Designing a minibinder against a barstar domain protein

The target is a barstar (barnase inhibitor) domain-containing protein from Micrococcaceae, possibly just one domain of it.

Target sequence: MPRIVESVTSESGPWVHRVIESEAGLIRAAISGADVLVIELDGSKMRSIDRLFAEYQQRFSFPDYFGWNWNAFDECLGDLRWLPARKYVTIISHADQVLSNERIELGTYLRIIHNVGKTWSTTVGLGYERGHADIPFNTVLVEDK

Starting binder sequence: GMTKEEKEKRIEELIEQIAGLISNVKDFEEDEEADEAMKKLFIGIFLKEIKNYSEELIKVINS

Computed backbone of the complex, before any changes:
């Protein structure tokens, strides 16, 4: 099994992965039919903060109380009680376009998705299943070469 | 092509994006508590984008 497939389904860091399209194809094929919730985001729709929040809100079904700011984003990704899964993999196509209109914010975004992955790996019971720990939460940034 | 005003606005936008990415690099370089593997990955992303924006800036200046 390719090491990238093992990495994106692991609760151990790293939790953010940078791949090319061919590797993304391997990942999608390997986790198809697995006990993994796969969430596909389109980085070409995420060039600003508000558009990034909209793409996540739509694809992750963030609840109506989502506050449309970085703190709320962090809290929703760390909760996901409305979207329970044993493993989470987010695949972002065209990742080179994420926040391309607001690059100063890119570090904040990357830090949050890293820290959320770390939190899921060490925190018990954020989902509906009690005693649930060591949940893999990984984000795959797919770049157009 | 571009009018003089459009060219000047595009140059300003590109410089602003590069400055933001440089700020990100500095923030992660100075973060002594951050995971070293994470810092290496993210700084790599910022530097790649700085290179890309710099190449675009050169094209606009020369257009």
């Amino acid at each position: 099994m390719p090491r990238i497939v093992e990495s994106v389904t692991s609760e151990s860091g790293p939790w953010v992965h940078r791949v090319i399209e061919s590797e993304a194809g391997l990942i999608r094929a390997a986790i198809s039919g697995a006990d993994v919730l796969v969430i596909e985001l389109d980085g070409s729709k995420m060039r600003s903060i508000d558009r990034l929040f909209a793409e996540y809100q739509q694809r992750f079904s963030f609840p109506d109380y989502f506050g449309w700011n970085w703190n709320a984003f962090d809290e929703c990704l760390g909760d996901l009680r409305w979207l329970p899964a044993r493993k989470y993999v987010t695949i972002i196509s065209h990742a080179d376009q994420v926040l391309s209109n607001e690059r100063i914010e890119l570090g904040t975004y990357l830090r949050i998705i890293h820290n959320v992955g770390k939190t899921w790996s060490t925190t018990v019971g954020l989902g509906y299943e009690r005693g649930h720990a060591d949940i893999p939460f990984n984000t795959v940034l797919v770049e157009d070469k | 092509g571009m009018t003089k005003e459009e060219k000047e606005k595009r140059i300003e936008e590109l410089i602003e994006q590069i400055a933001g990415l440089i700020s990100n690099v500095k923030d992660f370089e100075e973060d002594e508590e951050a995971d070293e593997a994470m810092k290496k990955l993210f700084i790599g992303i910022f530097l790649k984008e700085i290179k890309n924006y710099s190449e675009e800036l050169i094209k606009v200046i020369n257009s």

All structures and binding effects here are model predictions and should not be taken as laboratory measurements.

1. Q: If the binder takes the swap phenylalanine 46 to glutamine, is the complex more or less stable?

A: Far less stable, by prediction. Phe46, on the binder's second helix, rests against the target's Leu106, Gly107 and Leu110. With glutamine, no reliable binding arrangement emerges, probably because a polar amide is a poor cover for this greasy patch. The starting design remains the current lead.

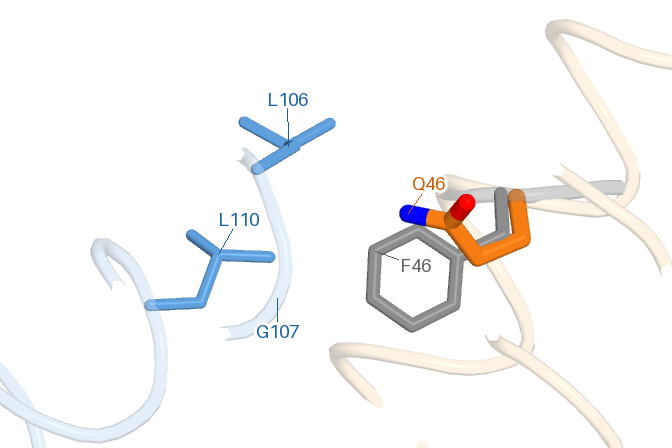
Binder phenylalanine 46 to glutamine beside Leu106, Gly107 and Leu110, with the old side chain gray, the new one orange and target residues blue. Throughout, dashed lines are the polar contacts of just the one model drawn; the discussion ignores those that don't recur across predictions.

2. Q: Do glutamate 32 to lysine and leucine 41 to phenylalanine together tend to improve or spoil binding?

A: They are predicted to improve it, and both enter the current lead. Binder position 32, in a loop, has no lasting target contact before or after. Phe41, on the second helix, meets the target's Val16 and Arg18 as leucine does. Its broader ring may cover that strand better, but neither swap can be credited alone.

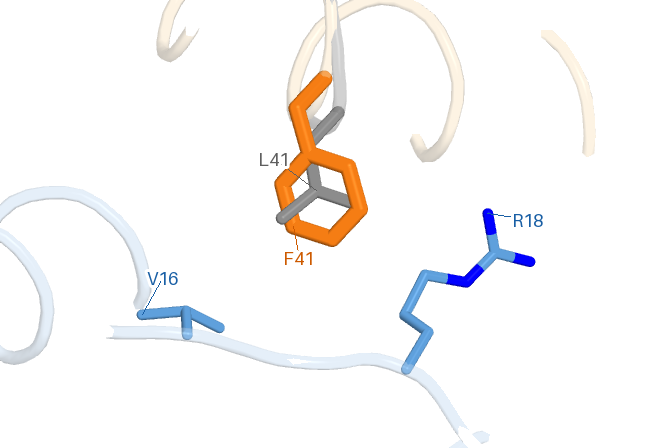
Leucine 41 to phenylalanine, with the target's Val16 and Arg18.

3. Q: Would ordering glutamate 49 to lysine give me a better binder?

A: No, an equivalent one is expected, so the current lead stays. On the second helix, Glu49 forms a salt bridge with the target's Arg103. Lysine puts a positive charge beside that arginine but lies against both it and the target's Leu106. The binder also loses the salt bridge from Lys48 to target Glu143 and the hydrogen bond from Tyr53 to the backbone of target Ser100. Evidently the model can do without an acid at 49.

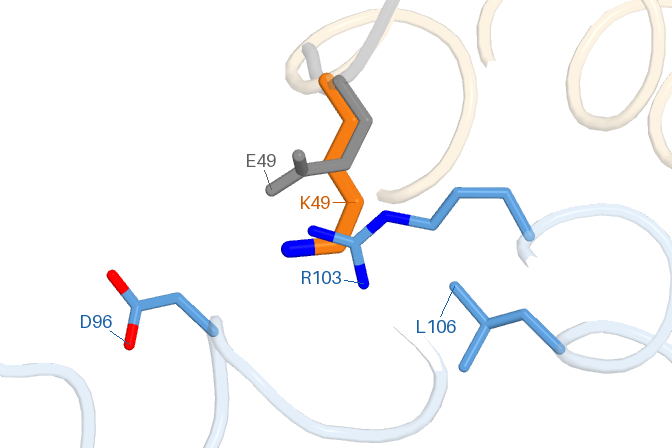
Glutamate 49 to lysine, with the target's Asp96, Arg103 and Leu106.

4. Q: What is the net effect of changing asparagine 24 to aspartate in the current lead?

A: A large predicted loss in binding, and the swap is dropped. Asn24, on the binder's first helix, hydrogen-bonds to the backbone of the target's Arg103. The aspartate variant finds no dependable placement. Aspartate is similar in shape but cannot donate a hydrogen bond, which may be what this backbone needs.

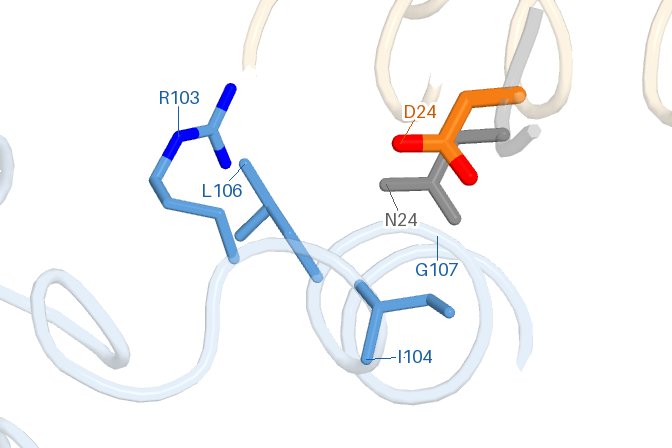
Asparagine 24 to aspartate, with the target's Arg103, Ile104, Leu106 and Gly107.

5. Q: With lysine 48 to tyrosine in the binder, is the complex more or less stable?

A: About equally stable in the model, so lysine stays. From the second helix, Lys48 pairs with the target's Glu143 but also sits near its positive Arg18. Tyrosine only grazes Glu143. Losing an attraction and a repulsion together may roughly cancel.

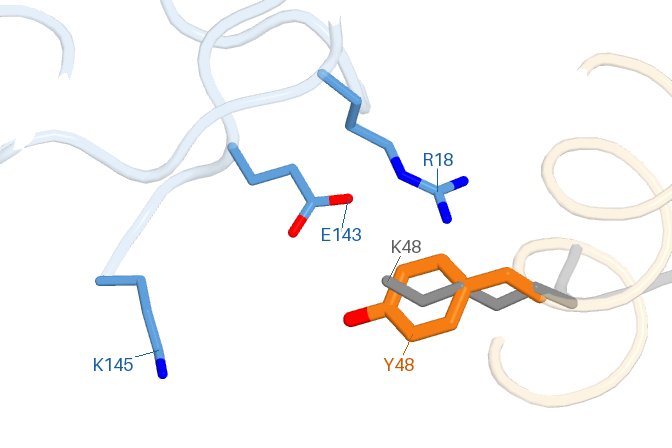
Lysine 48 to tyrosine, with the target's Arg18, Glu143 and Lys145.

6. Q: Could you tell me whether isoleucine 45 to tyrosine plus glutamate 49 to tyrosine improves or spoils binding?

A: The pair is predicted to do neither and is set aside. On the second helix, Tyr45 keeps isoleucine's contacts with the target's Arg18 and Leu110 and adds Leu106, Leu141 and Glu143. Tyr49 gives up the salt bridge and lies against the target's Asp96, Arg103 and Leu106. Both tyrosines hydrogen-bond to Glu143, yet the wider contact brings no computed advantage.

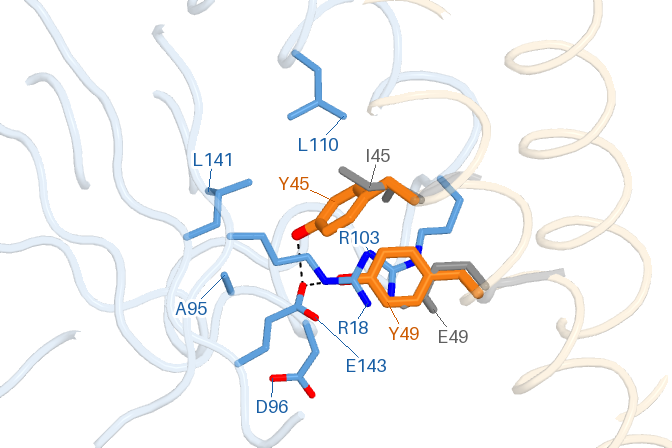
Isoleucine 45 and glutamate 49, each to tyrosine, with target residues including Arg18, Asp96, Arg103 and Glu143.

7. Q: Would glutamate 49 to leucine give me a better binder than I have now?

A: Yes, a better one is predicted, and Leu49 joins the current lead. The salt bridge with the target's Arg103 goes, while contact with that residue remains. Leucine favors helices and may suit the arginine's hydrocarbon stem without having to shed the water around a charge. That could also explain why lysine brings no gain here.

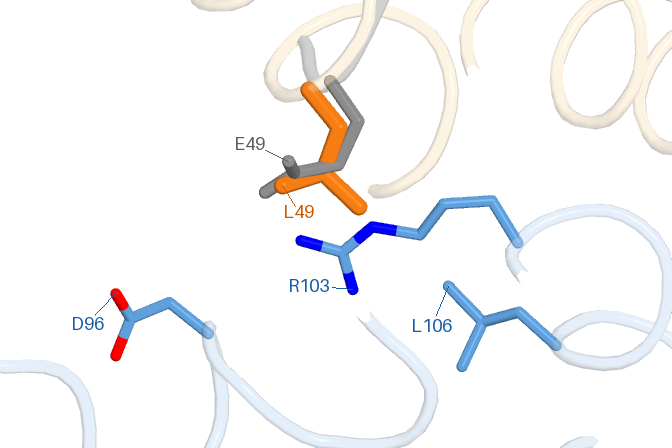
Glutamate 49 to leucine, with the target's Asp96, Arg103 and Leu106.

8. Q: What does tyrosine 53 to glutamate do to binding overall?

A: It gives a predicted net gain and is carried forward. Tyr53, further along the second helix, leans on the target's Arg103 and hydrogen-bonds to it. Glutamate forms a salt bridge instead. The binder's Gln17 also gains contact with the target's Ser100 and Asn101 and a hydrogen bond to the Glu102 backbone. Both the charge pairing and the closer fit to this loop may help.

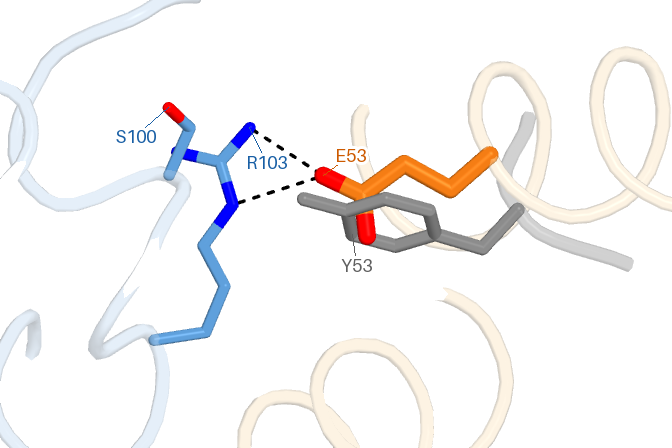
Tyrosine 53 to glutamate, with the target's Ser100 and Arg103.

9. Q: If glycine 20 to asparagine goes in, is the complex more or less stable?

A: Less stable, the model says, so glycine stays. On the first helix, Gly20 just brushes the target's Arg103 and Ile104. Asparagine presses on both, while the binder's Gln17 loses its contact with target Ser100 and its hydrogen bonds to the Asn101 and Glu102 backbone. The added bulk probably holds the helix away from the loop.

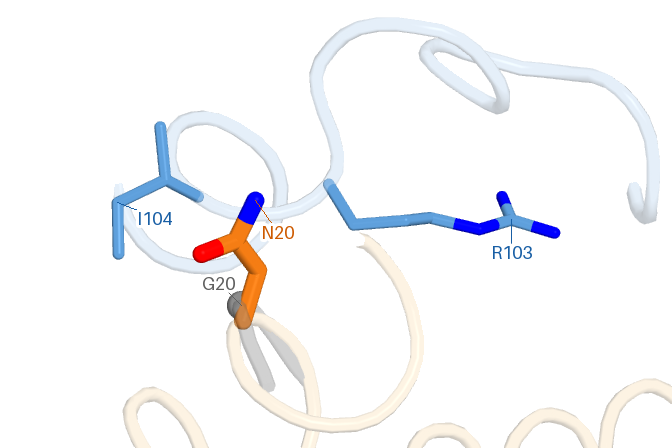
Glycine 20 to asparagine, with the target's Arg103 and Ile104.

10. Q: Do methionine 38 to histidine and glutamate 53 to aspartate tend to improve or spoil binding?

A: They are predicted to spoil it, and neither is kept. His38, on the second helix, retains methionine's contact with the target's His114 and adds a hydrogen bond. Asp53 still pairs with the target's Arg103, and the binder's Ile45 picks up target Leu110. These contacts do not explain the loss, and either swap could be responsible.

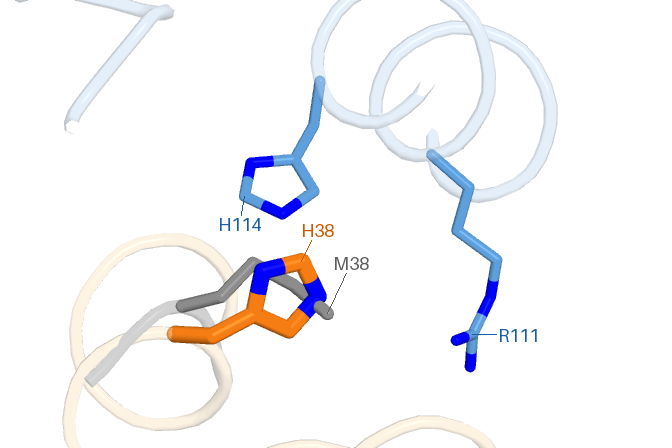
Methionine 38 to histidine, with the target's Arg111 and His114.

11. Q: Would ordering glutamine 17 to tyrosine with leucine 21 to phenylalanine get me a better binder?

A: No, a far worse one is expected, and the current lead stands. On the first helix, Gln17 hydrogen-bonds to the target's backbone at Asn101, Glu102 and Arg103, while Leu21 rests on Arg103. With both rings in place, the model cannot settle on a complex. Lost hydrogen bonds or crowding are plausible causes, but this step cannot separate the swaps.

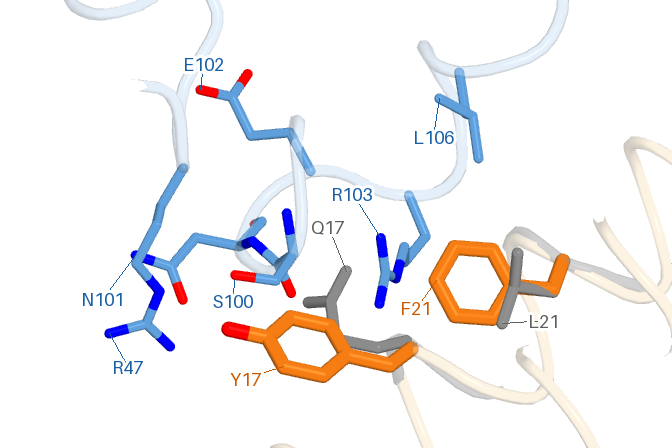
Glutamine 17 to tyrosine and leucine 21 to phenylalanine, overlaid on the earlier design's pose near the target's Ser100, Asn101, Glu102 and Arg103.

12. Q: What is the net effect of phenylalanine 46 to methionine together with glutamate 53 to lysine?

A: A large computed loss, so both are discarded. Of the target patch under Phe46, methionine only skims Leu110. Lys53 turns attraction to the target's Arg103 into repulsion, and the binder's Gln17 loses its bonds to the backbone of target Asn101 and Glu102. Both swaps look harmful, though their shares are unknown.

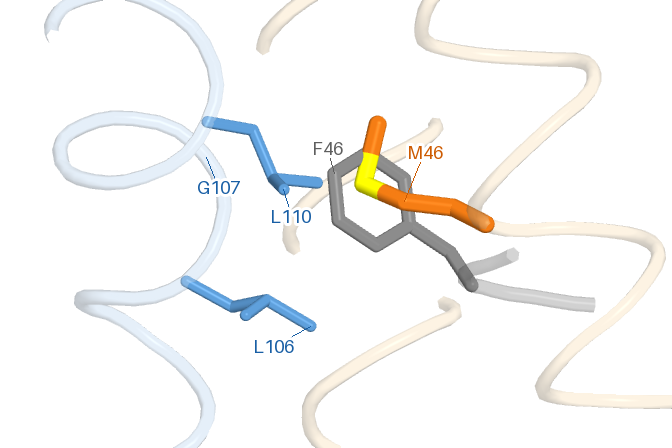
Phenylalanine 46 to methionine, with the target's Leu106, Gly107 and Leu110.

13. Q: Does isoleucine 45 to methionine leave the complex more or less stable?

A: About equally stable, as modelled, and isoleucine remains. Ile45 contacts the target's Arg18, and the longer methionine also reaches its Leu110 and Leu141. As in step 6, there seems to be room here but little reward for filling it.

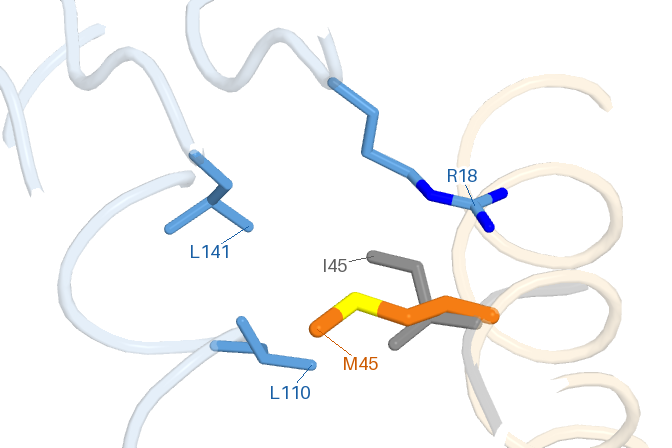
Isoleucine 45 to methionine, with the target's Arg18, Leu110 and Leu141.

14. Q: Is binding improved or spoiled by isoleucine 45 to arginine plus phenylalanine 46 to leucine?

A: Spoiled, according to the prediction, so the current lead is unchanged. Arg45 gains a salt bridge with the target's Glu143 but lies against its like-charged Arg18. Leu46 keeps the target's Leu106 and loses Gly107 and Leu110. Reduced cover of that patch would fit steps 1 and 12, although the arginine may contribute.

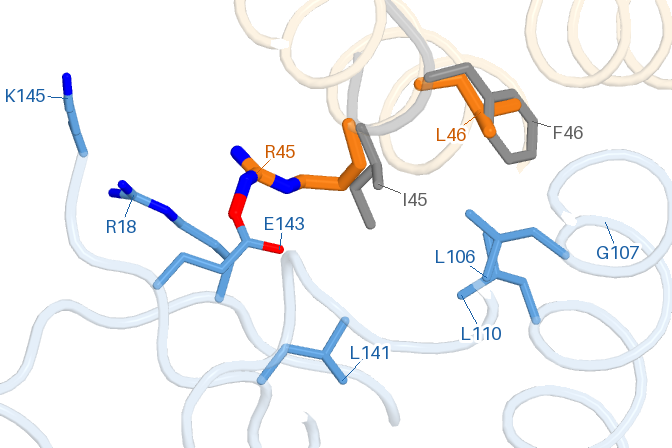
Isoleucine 45 to arginine and phenylalanine 46 to leucine, with target residues including Arg18, Leu106, Leu110 and Glu143.

15. Q: Would aspartate 35 to glutamate give me a better binder?

A: No, the model expects an equivalent one, and the swap is not adopted. Asp35, in the binder's loop, has no consistent target partner. The longer glutamate hydrogen-bonds to the target's His114 and forms a salt bridge with its Lys118. Water may compete well with such peripheral contacts.

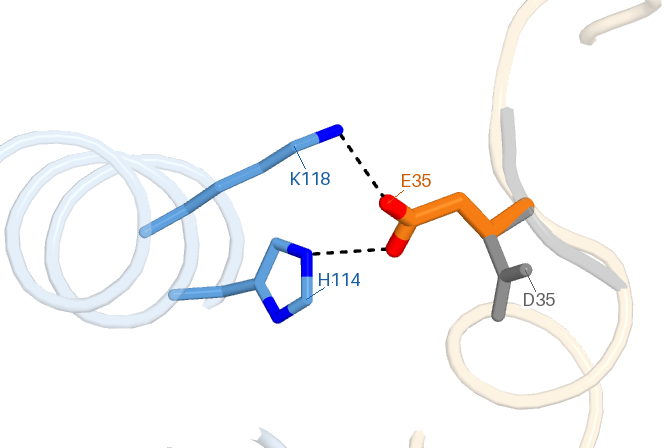
Aspartate 35 to glutamate, with the target's His114 and Lys118.

16. Q: What is the net effect when the current lead takes glutamate 53 to asparagine?

A: A large predicted loss, so glutamate stays. The salt bridge with the target's Arg103 disappears, Asn53 finds no regular partner, and the binder docks differently. This lone swap suggests that a side chain able to engage Arg103 from here helps hold the binder in position.

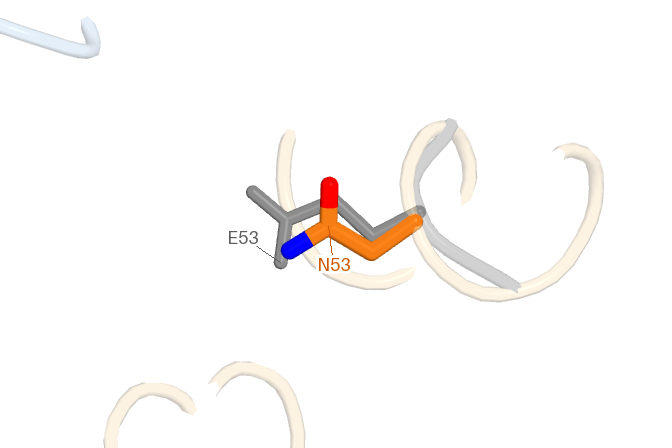
Glutamate 53 to asparagine, with the old binder overlaid on the new pose and no target residue near enough to draw.

17. Q: With asparagine 24 to arginine, is the complex more or less stable?

A: Less stable, by computation, and asparagine is retained. Arginine trades the hydrogen bond to the target's Arg103 backbone for one to Ile104, which it also lies against. New salt bridges, from binder Asp27 to target Arg111 and binder Lys48 to target Asp96, do not compensate. Taken with step 4, this suggests the site prefers a compact, neutral hydrogen-bond donor.

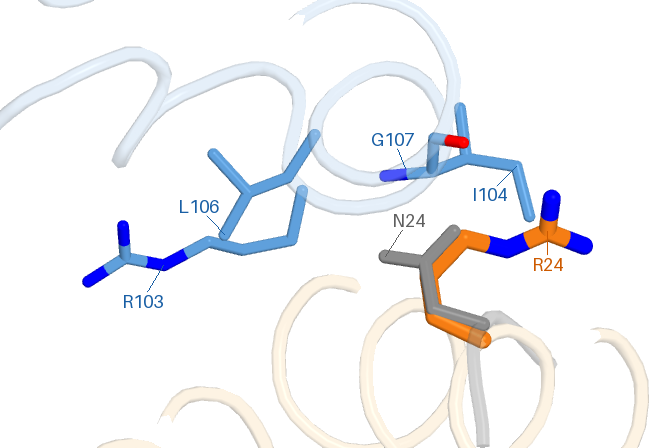
Asparagine 24 to arginine, with the target's Arg103, Ile104, Leu106 and Gly107.

18. Q: Do alanine 34 to glutamine and glutamate 53 to proline tend to improve or spoil binding?

A: They are predicted to spoil it, and both are left out. Binder loop position 34 shifts from brushing the target's Arg111 to brushing its His114 and Asn115. Pro53 loses the salt bridge with target Arg103 and may distort the helix, while the binder's Gln17 again loses its bonds to target Asn101 and Glu102. Proline is the likelier cause, though it is not tested alone.

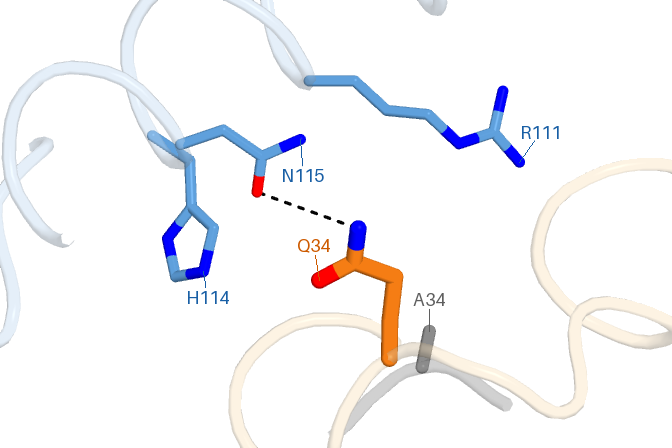
Alanine 34 to glutamine, with the target's Arg111, His114 and Asn115.

The best design overall comes from step 8, carrying Lys32, Phe41, Leu49 and Glu53. It is predicted to bind far better than the start, with a confidently modelled interface.

Final binder sequence: GMTKEEKEKRIEELIEQIAGLISNVKDFEEDKEADEAMKKFFIGIFLKLIKNESEELIKVINS

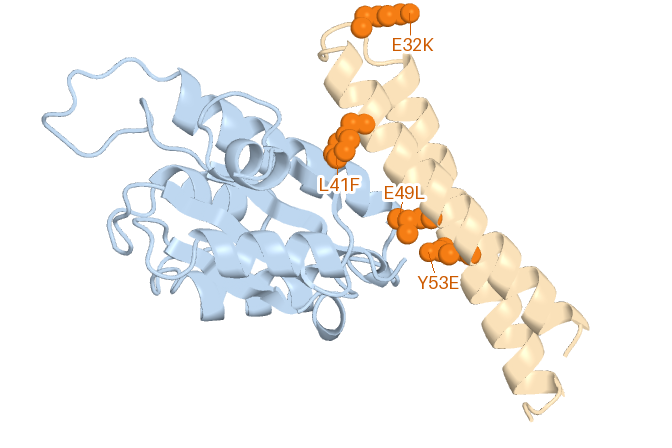
The whole final complex, with the target pale blue, the binder pale orange and side chains that differ from the start as orange spheres.

The predictions favor a binder that surrounds the target's Arg103. Its first helix offers the neutral amides Gln17 and Asn24 to the target backbone, with Gly20 leaving room and Leu21 resting on the arginine. Its second helix supplies nonpolar leucine at 49 and negative glutamate at 53.

They also favor the binder's Phe46 over the target's Leu106, Gly107 and Leu110, and Phe41 on the target's Val16 to Arg18 strand, though Phe41 is only tested alongside Lys32. The binder's Phe28, Asp31 and Phe42 add contacts around target Arg111 and His114 but are never varied. Binder positions 35, 45 and 48 tolerate some change without benefit.

The model argues against added bulk at binder position 20, charge at 24, paired aromatic rings at 17 and 21, a smaller or polar side chain at 46, and giving up the hold on target Arg103 from 53. Extra contacts alone are no assurance of better predicted binding.